# Antibody Fv design against a Micromonospora DUF2188 domain-containing protein

Target, the DUF2188 domain-containing protein from Micromonospora (possibly one domain of it): MVKGDIDTYHEDGQWKTRPEGNQQASSTHDAKDEAQARGREMAVDRGVEHVIKKQDGTIGEKNTYPRSRDPRDIKG

Starting Fv, with heavy chain (HC) and light chain (LC) each numbered sequentially: VH: EVQLQQSGAELVRPGALVKLSCKASGFTFTNYSIHWVKQRPEQGLEWIGRIFPSDGTTIYDPKFQGKASITADTSSNTAYLQLSSLTSEDTAVYYCARDNLRSGTLSFAYWGQGTSVTVSS VL: DIQMTQSPASLSVSVGETVTITCRASENIEKYLAWYQQKQGKSPQLLVYAASNLADGVPSRFSGSGSGTQYSLKINSLQSEDFGNYYCQHTYYGPPYTFGGGTKLEIK

A model of the two together, with the target as the first chain:
């Protein structure tokens, strides 16, 4: 796991997304596909990988997305 | 019930600034993003930008950079769209929308009623 | 940015006909595509998400299909309440999440 990558994972009956290294989830959802969509958007925005874990905590999927088109790629 | 209640119509002069609001209810405000969409009379839909209220980050379509500023207040569950240096090209209905995350994709299942902005000299 | 080219710009058809509206993306959007209906004076309403899934409450005469850069919305057995404007939108990786130019569906 690379610090700053986005994790989508299951905890306490809910699906959650979180930057790796953070203690608190950034968002929580009842359904996996919702948390996965949010995690994808966060990973794209930050230019990091998106790790999607199974309910047992093992990695189910690890995605690399195209770079974000937002202005943050133009450093001031 | 998911609801997005937008502020009332605005009649403003060129060069002015206007701030529109979108008050959310029926969902956890910080779990979703709020998007703003412009529709000029007899024109299509234009995506302006979005905010993640959980961390306040924004992204804009480049054509709205410098025109639009999106903010959110998590204590009141309200997103805002500020439009500056208004011209006749800014005359439009402005919608807020909440994303819908089903099937691992984004779509806009919930829309506010729209706020009409008329820029008139 | 990904451009969405929607066609036709307008259609004049009769109740009971079958209509197909198309949307082309300037690059592969991997089914990250939504369709919206907007009736005069109303907010847009979601019809289809993820290219082919009907939103809740949408009649089964609507269907979405496609992959890659080419997508379609089909309306079978058109009803009087189906007239209005239709828009596609991509939500592929990284905004802007641009809309197609729209299709105005009118009674012939």

All structures, and every verdict on whether a swap helped, hurt or preserved binding, were computed rather than measured.

## CDR-L3 and the heavy chain along target R38 to R46

Round 1 tried LC Y93F, and predicted binding held steady. The CDR-L3 tyrosine had rested against target R40, V44, Y65 and P66, whereas phenylalanine kept only R40 and Y65. The hydroxyl therefore appeared dispensable as long as the ring remained. The starting design stayed as the baseline.

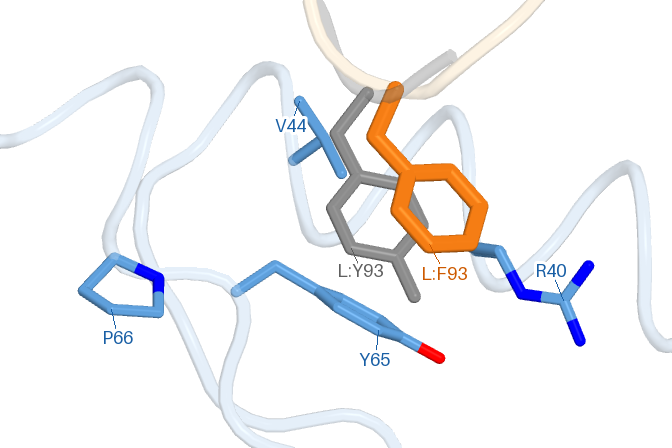
LC Y93F beside target R40, V44, Y65 and P66, with the old side chain in gray, the new one in orange and target residues in blue. In every panel, a dashed line is a polar contact in that particular model; the description keeps to bonds found in a majority of the models.

Round 2 paired HC S33Q with HC F52K, and modelled binding went down. HC S33 in CDR-H1 had only grazed target R38 and E41, while HC F52 in CDR-H2 had lain against that same arginine. The variant could not be placed reliably, leaving its contacts unknown. Lysine may have brought an unwelcome positive charge near target R38, or glutamine may have crowded the site. Neither swap was kept.

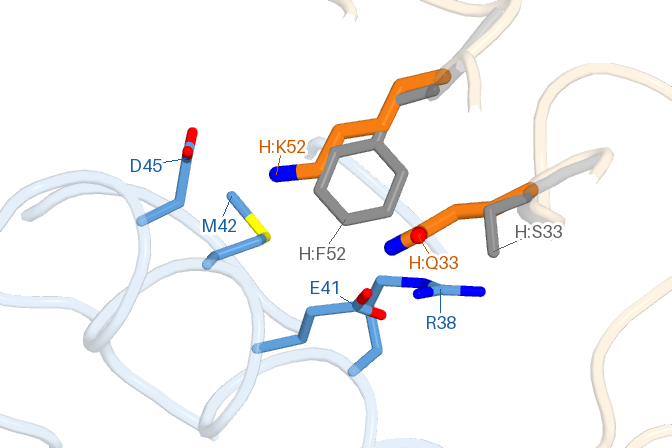
HC F52K and S33Q, laid onto the earlier design's pose, with target R38, E41, M42 and D45.

In round 3, the expected effect of HC T57D with HC R102S on affinity was detrimental. HC T57 in CDR-H2 had brushed target D45, and HC R102 in CDR-H3 had brushed target D33 and E34. No dependable pose emerged. Adding an acid near one acidic patch and removing a base near another could each have hurt, and the pair was dropped.

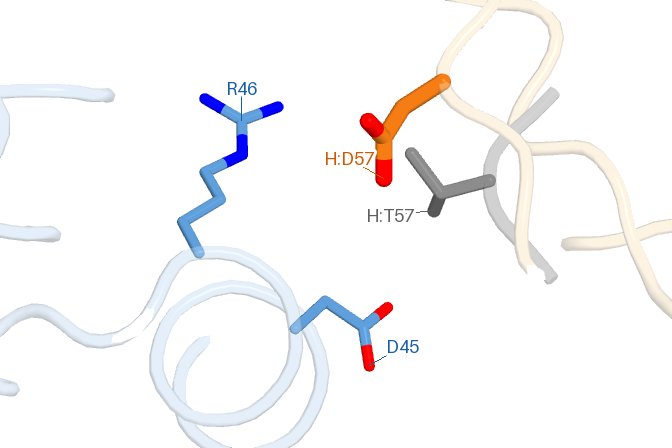
HC T57D with target D45 and R46.

With HC T57I in round 4, the binder was predicted to hold the target far more firmly. Threonine had made only marginal contact with target D45, but isoleucine settled against both D45 and R46. It retained threonine's branched shape while replacing the hydroxyl with a larger nonpolar group, which probably suited the hydrocarbon portions of those charged side chains. This design became the baseline.

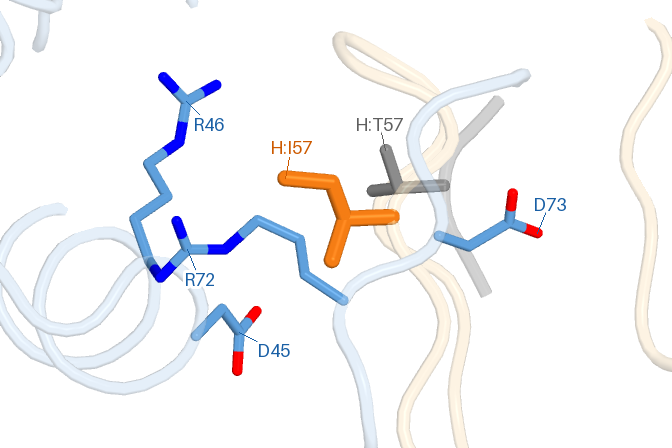
HC T57I with target D45, R46, R72 and D73.

## The heavy-chain loops around target D33, R38 and D45

Computationally, the round 5 binder carrying HC Y32E bound comparably to the baseline. The CDR-H1 tyrosine had been at the fringe of target H29, E34 and R38, and glutamate formed a salt bridge with R38. HC F52 also reached target S26, but HC N31 lost its packing against target T28, and HC S103 lost its backbone hydrogen bond to target D33. The gains and losses may have cancelled, and the tyrosine was retained.

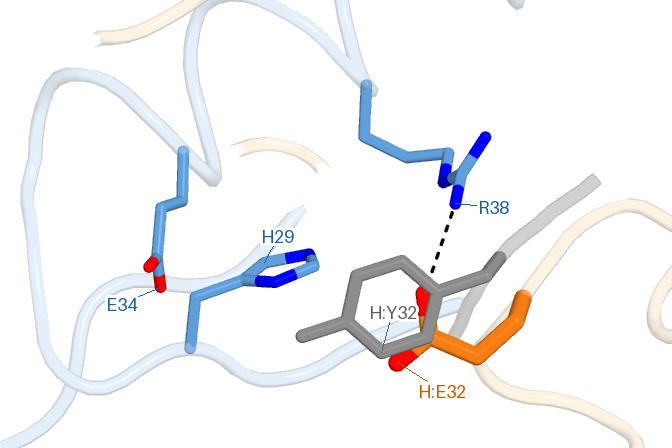
HC Y32E with target H29, E34 and R38.

Once HC D99L, HC L101F and LC P95L were introduced in round 6, the predicted interaction weakened sharply. In CDR-H3, HC D99 had formed a salt bridge with target R38, and HC L101 had nestled against target E34, A37 and R38 on the helix. LC P95 in CDR-L3 had only skimmed target R69. The variant's placement was uncertain. Losing the charge pair and enlarging the leucine were both plausible causes, but no swap was isolated and all were discarded.

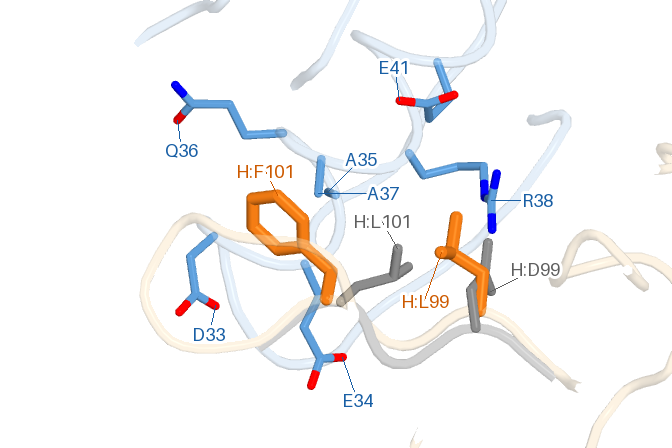
HC L101F and D99L, laid onto the earlier design's pose, with target D33 through R38 and E41.

Round 7 tried HC I57D, L101A and R102S together, and binding dropped steeply in the model. These swaps removed the isoleucine beside target D45 and R46, shortened the leucine on the helix, and took away the positive charge near target D33 and E34. With no trustworthy pose, the loss could not be divided among them. The baseline stood.

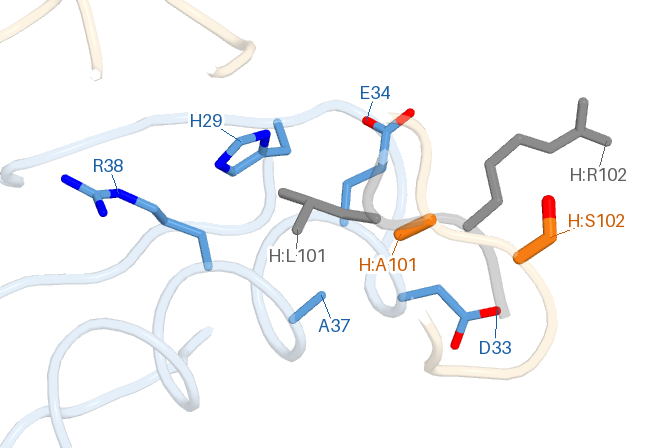
HC L101A and R102S with target H29, D33, E34, A37 and R38.

Round 8 made HC I57D alone, and predicted binding went down a long way, again without a reliable pose. Aspartate might have been expected to pair with target R46, but it more likely gave up isoleucine's packing and repelled target D45. This swap was enough to produce a large loss, so round 7 said little about its other swaps. Isoleucine stayed.

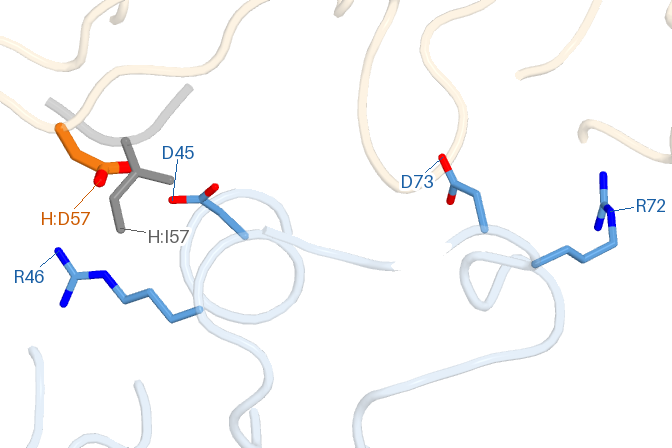
HC I57D with target D45, R46, R72 and D73.

In round 9, the computed effect of HC R102K, HC S103G and LC I29V on affinity was beneficial. HC K102 grazed only target E34, where arginine had also grazed D33. HC G103 lay loosely by target D33 without serine's backbone hydrogen bond, and LC position 29 in CDR-L1 had no lasting target contact before or after. The contacts did not explain the gain, although glycine may have let CDR-H3 bend more comfortably. All three swaps entered the baseline.

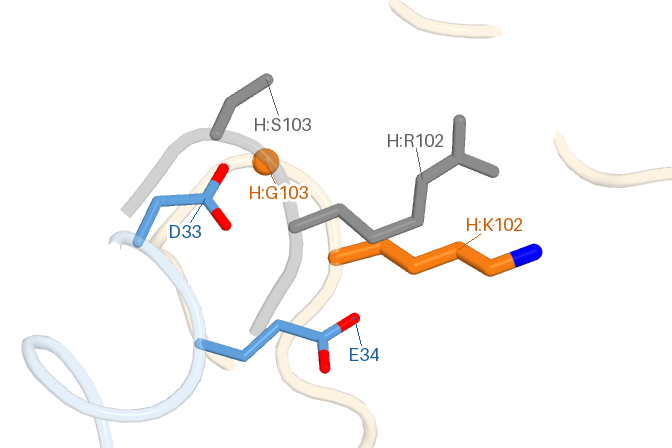
HC R102K and S103G with target D33 and E34.

## CDR-H2 and CDR-L3 around target R40 to R46

With HC D55N, LC Y93R and LC P95A in round 10, the modelled binder held the target much less firmly. HC D55 in CDR-H2 had packed and formed a salt bridge with target R46, which neutral asparagine hardly reached. HC I57 lost that arginine too. LC R93 kept target V44 but gave up R40 and Y65, and LC A95 lost proline's faint contact with V44. HC G103 gained a backbone hydrogen bond to target D33, apparently too little to offset the losses in both chains. None of the swaps was kept.

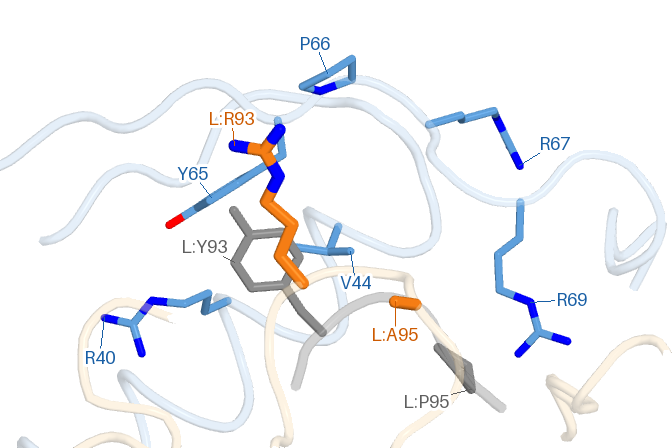
LC Y93R and P95A with target R40, V44, Y65, P66, R67 and R69.

Computationally, the round 11 binder carrying HC I57S bound less favorably than the baseline. Serine only brushed target D45 and no longer reached R46, although HC F52 picked up target S26. Since serine is uncharged, the result suggested that this position needed nonpolar bulk as well as the absence of an acid. The swap was set aside.

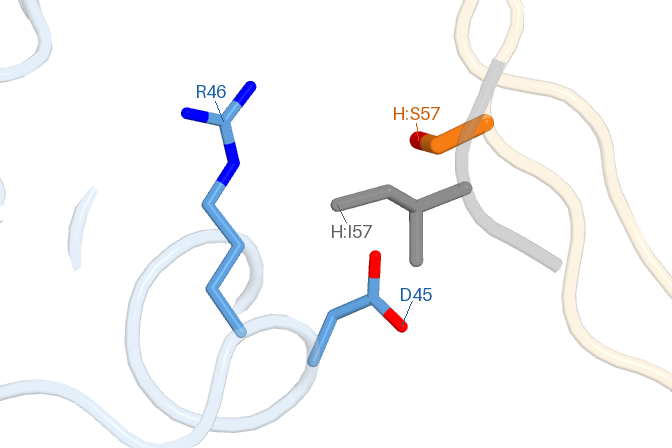
HC I57S with target D45 and R46.

Once HC F52W, HC S54Q and LC Y93M were introduced in round 12, the computed interaction became much weaker. HC W52 stayed on target R38 but lost phenylalanine's contact with M42. Nearby in CDR-H2, HC Q54 preserved serine's packing and hydrogen bond to the backbone of target S26. LC M93 lay against target V44, Y65 and P66 but left R40, and its backbone and that of LC Y92 bonded to target R69.

Elsewhere, HC N31 lost target S27, HC S33 lost a hydrogen bond to target R38, and HC I57 lost target R46. The bulkier CDR-H2 residues may have disturbed the heavy chain's fit, though the methionine could also have contributed. The baseline was unchanged.

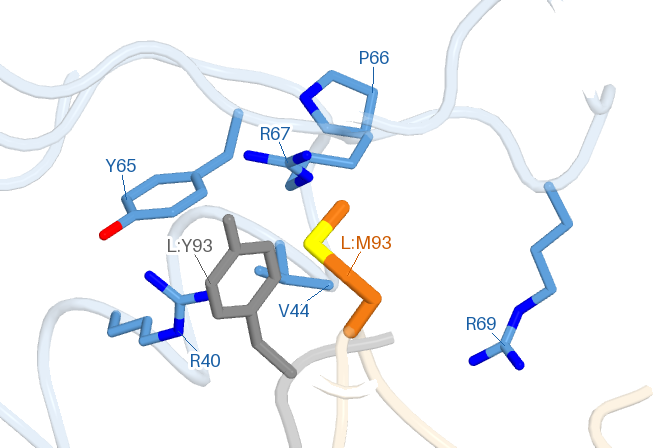
LC Y93M with target R40, V44, Y65, P66, R67 and R69.

Round 13 tried LC Y97L, and predicted binding stayed about level. This CDR-L3 tyrosine had hydrogen-bonded to target E41, while leucine made no persistent contact. The bond seemed to contribute little, perhaps because water could satisfy the glutamate about as well. The baseline kept its tyrosine.

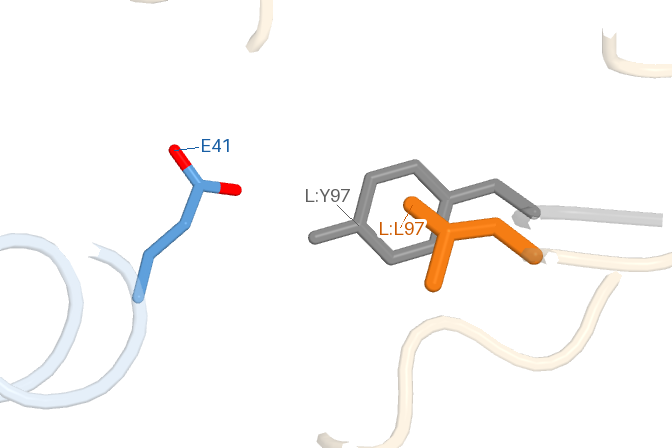
LC Y97L with target E41.

Round 14 combined HC I57L, HC L106F and LC Y93L, and expected binding went down. HC L57 only skimmed target D45 and R46, hinting that isoleucine's shape mattered along with its nonpolar character. In CDR-H3, HC F106 remained loosely near target E41 and lost leucine's slight contact with A37. LC L93 merely grazed target R40, V44 and P66, and left Y65. HC G103 gained the backbone bond to target D33, but looser packing probably outweighed it. The set was dropped.

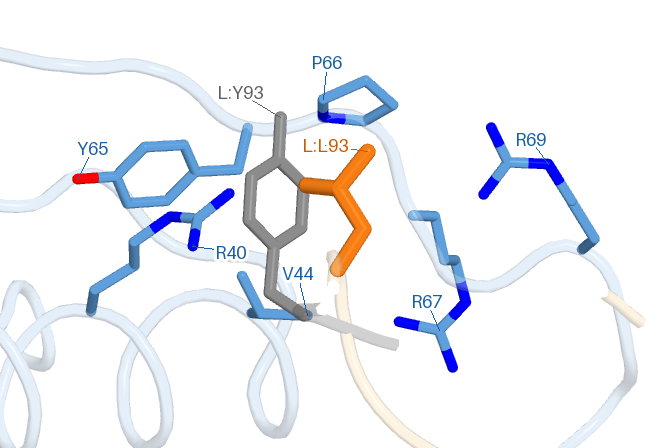
LC Y93L with target R40, V44, Y65, P66, R67 and R69.

## CDR-H3 and its neighbors at target R38

In round 15, the predicted effect of HC D99E with HC A109L on affinity was beneficial. The longer acid kept the salt bridge to target R38, while HC position 109, near the end of CDR-H3, stayed clear of the target. HC Y32 now lay against target H29 and hydrogen-bonded to E34, and HC F52 reached target S26, though HC N31 lost its backbone bond to target R38. Either swap could have helped the neighboring loops settle, and both joined the baseline.

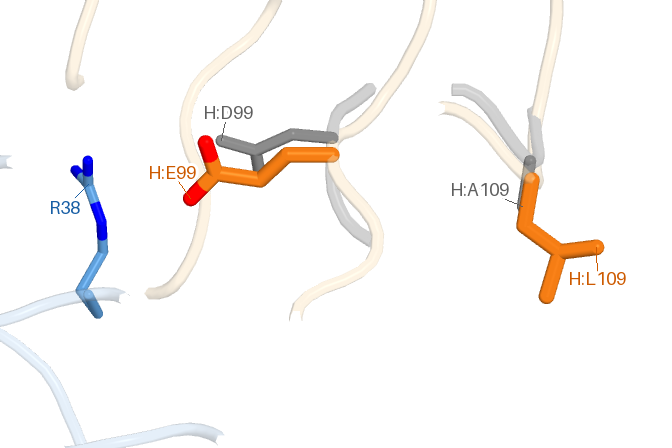
HC D99E and A109L with target R38.

With HC T30F, S54D and L101R in round 16, the binder was predicted to hold the target far less firmly. HC F30 in CDR-H1 rested on target S26, where threonine had only brushed S26 and S27. HC D54 still bonded to target S26 and added a salt bridge with R38. HC R101 kept leucine's packing partners, bonded to the backbone of target A37 and formed a salt bridge with E41, but also put a like charge close to R38.

The pose shifted. HC N31 gained hydrogen bonds to target T28 and R38, and HC F52 reached target E41, while HC Y32 lost target H29 and E34 and HC S33 lost its bond to target R38. Repulsion and the cost of burying new charges may have outweighed the added salt bridges. The swaps were not kept.

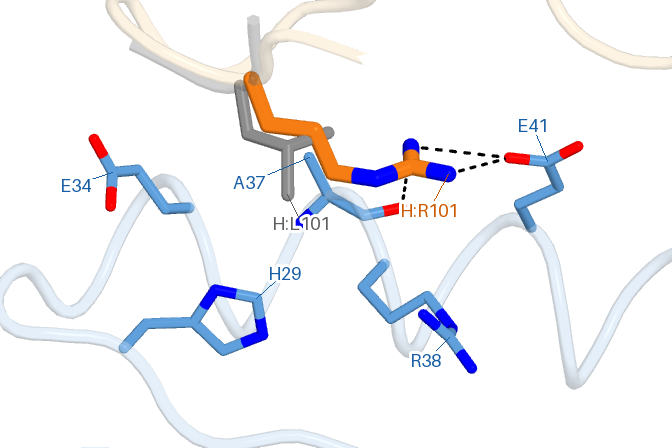
HC L101R with target H29, E34, A37, R38 and E41.

## The whole interface

The best design came from round 15 and carried HC T57I, D99E, R102K, S103G and A109L, plus LC I29V. It was predicted to bind far better than the starting Fv, with a confidently modelled interface.

Final sequence: VH: EVQLQQSGAELVRPGALVKLSCKASGFTFTNYSIHWVKQRPEQGLEWIGRIFPSDGITIYDPKFQGKASITADTSSNTAYLQLSSLTSEDTAVYYCARENLKGGTLSFLYWGQGTSVTVSS VL: DIQMTQSPASLSVSVGETVTITCRASENVEKYLAWYQQKQGKSPQLLVYAASNLADGVPSRFSGSGSGTQYSLKINSLQSEDFGNYYCQHTYYGPPYTFGGGTKLEIK

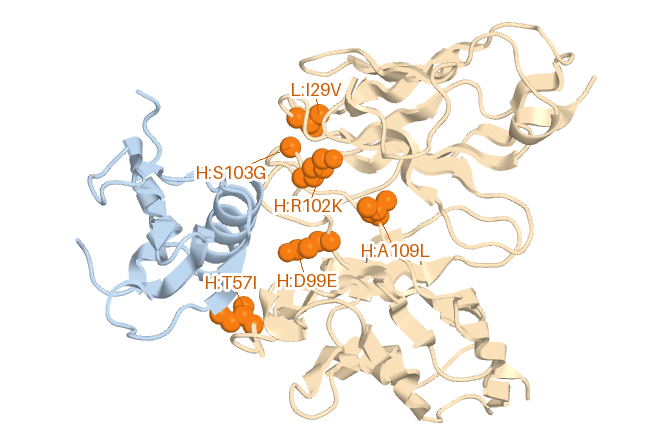
The whole final complex, with the target in pale blue, the binder in pale orange and side chains that differ from the start as orange spheres.

The predictions favored a binder that covered the target's helix from D33 to R46 with complementary charges and close nonpolar packing. The clearest preference was for isoleucine at HC 57 against target D45 and R46. Threonine, serine and especially aspartate fared worse there, and leucine appeared to fit loosely.

Around target R38, the favored arrangement had an acid at HC 99, phenylalanine at HC 52 and leucine at HC 101. HC D55 paired with target R46, and HC R50, which was never varied, with target E41 and D45. HC N31, Y32 and S54 held the target strand from S26 to H29. On the light chain, an aromatic ring at LC 93 suited the patch around target R40 and Y65, while its hydroxyl and the LC Y97 hydrogen bond seemed optional.

The predictions argued against an acid at HC 57. More tentatively, because those swaps came in groups, they disfavored neutralizing HC 55 or 99, putting positive charge at HC 52 or 101, and removing the LC 93 ring. Extra salt bridges did not improve predicted binding when existing contacts were lost along the way.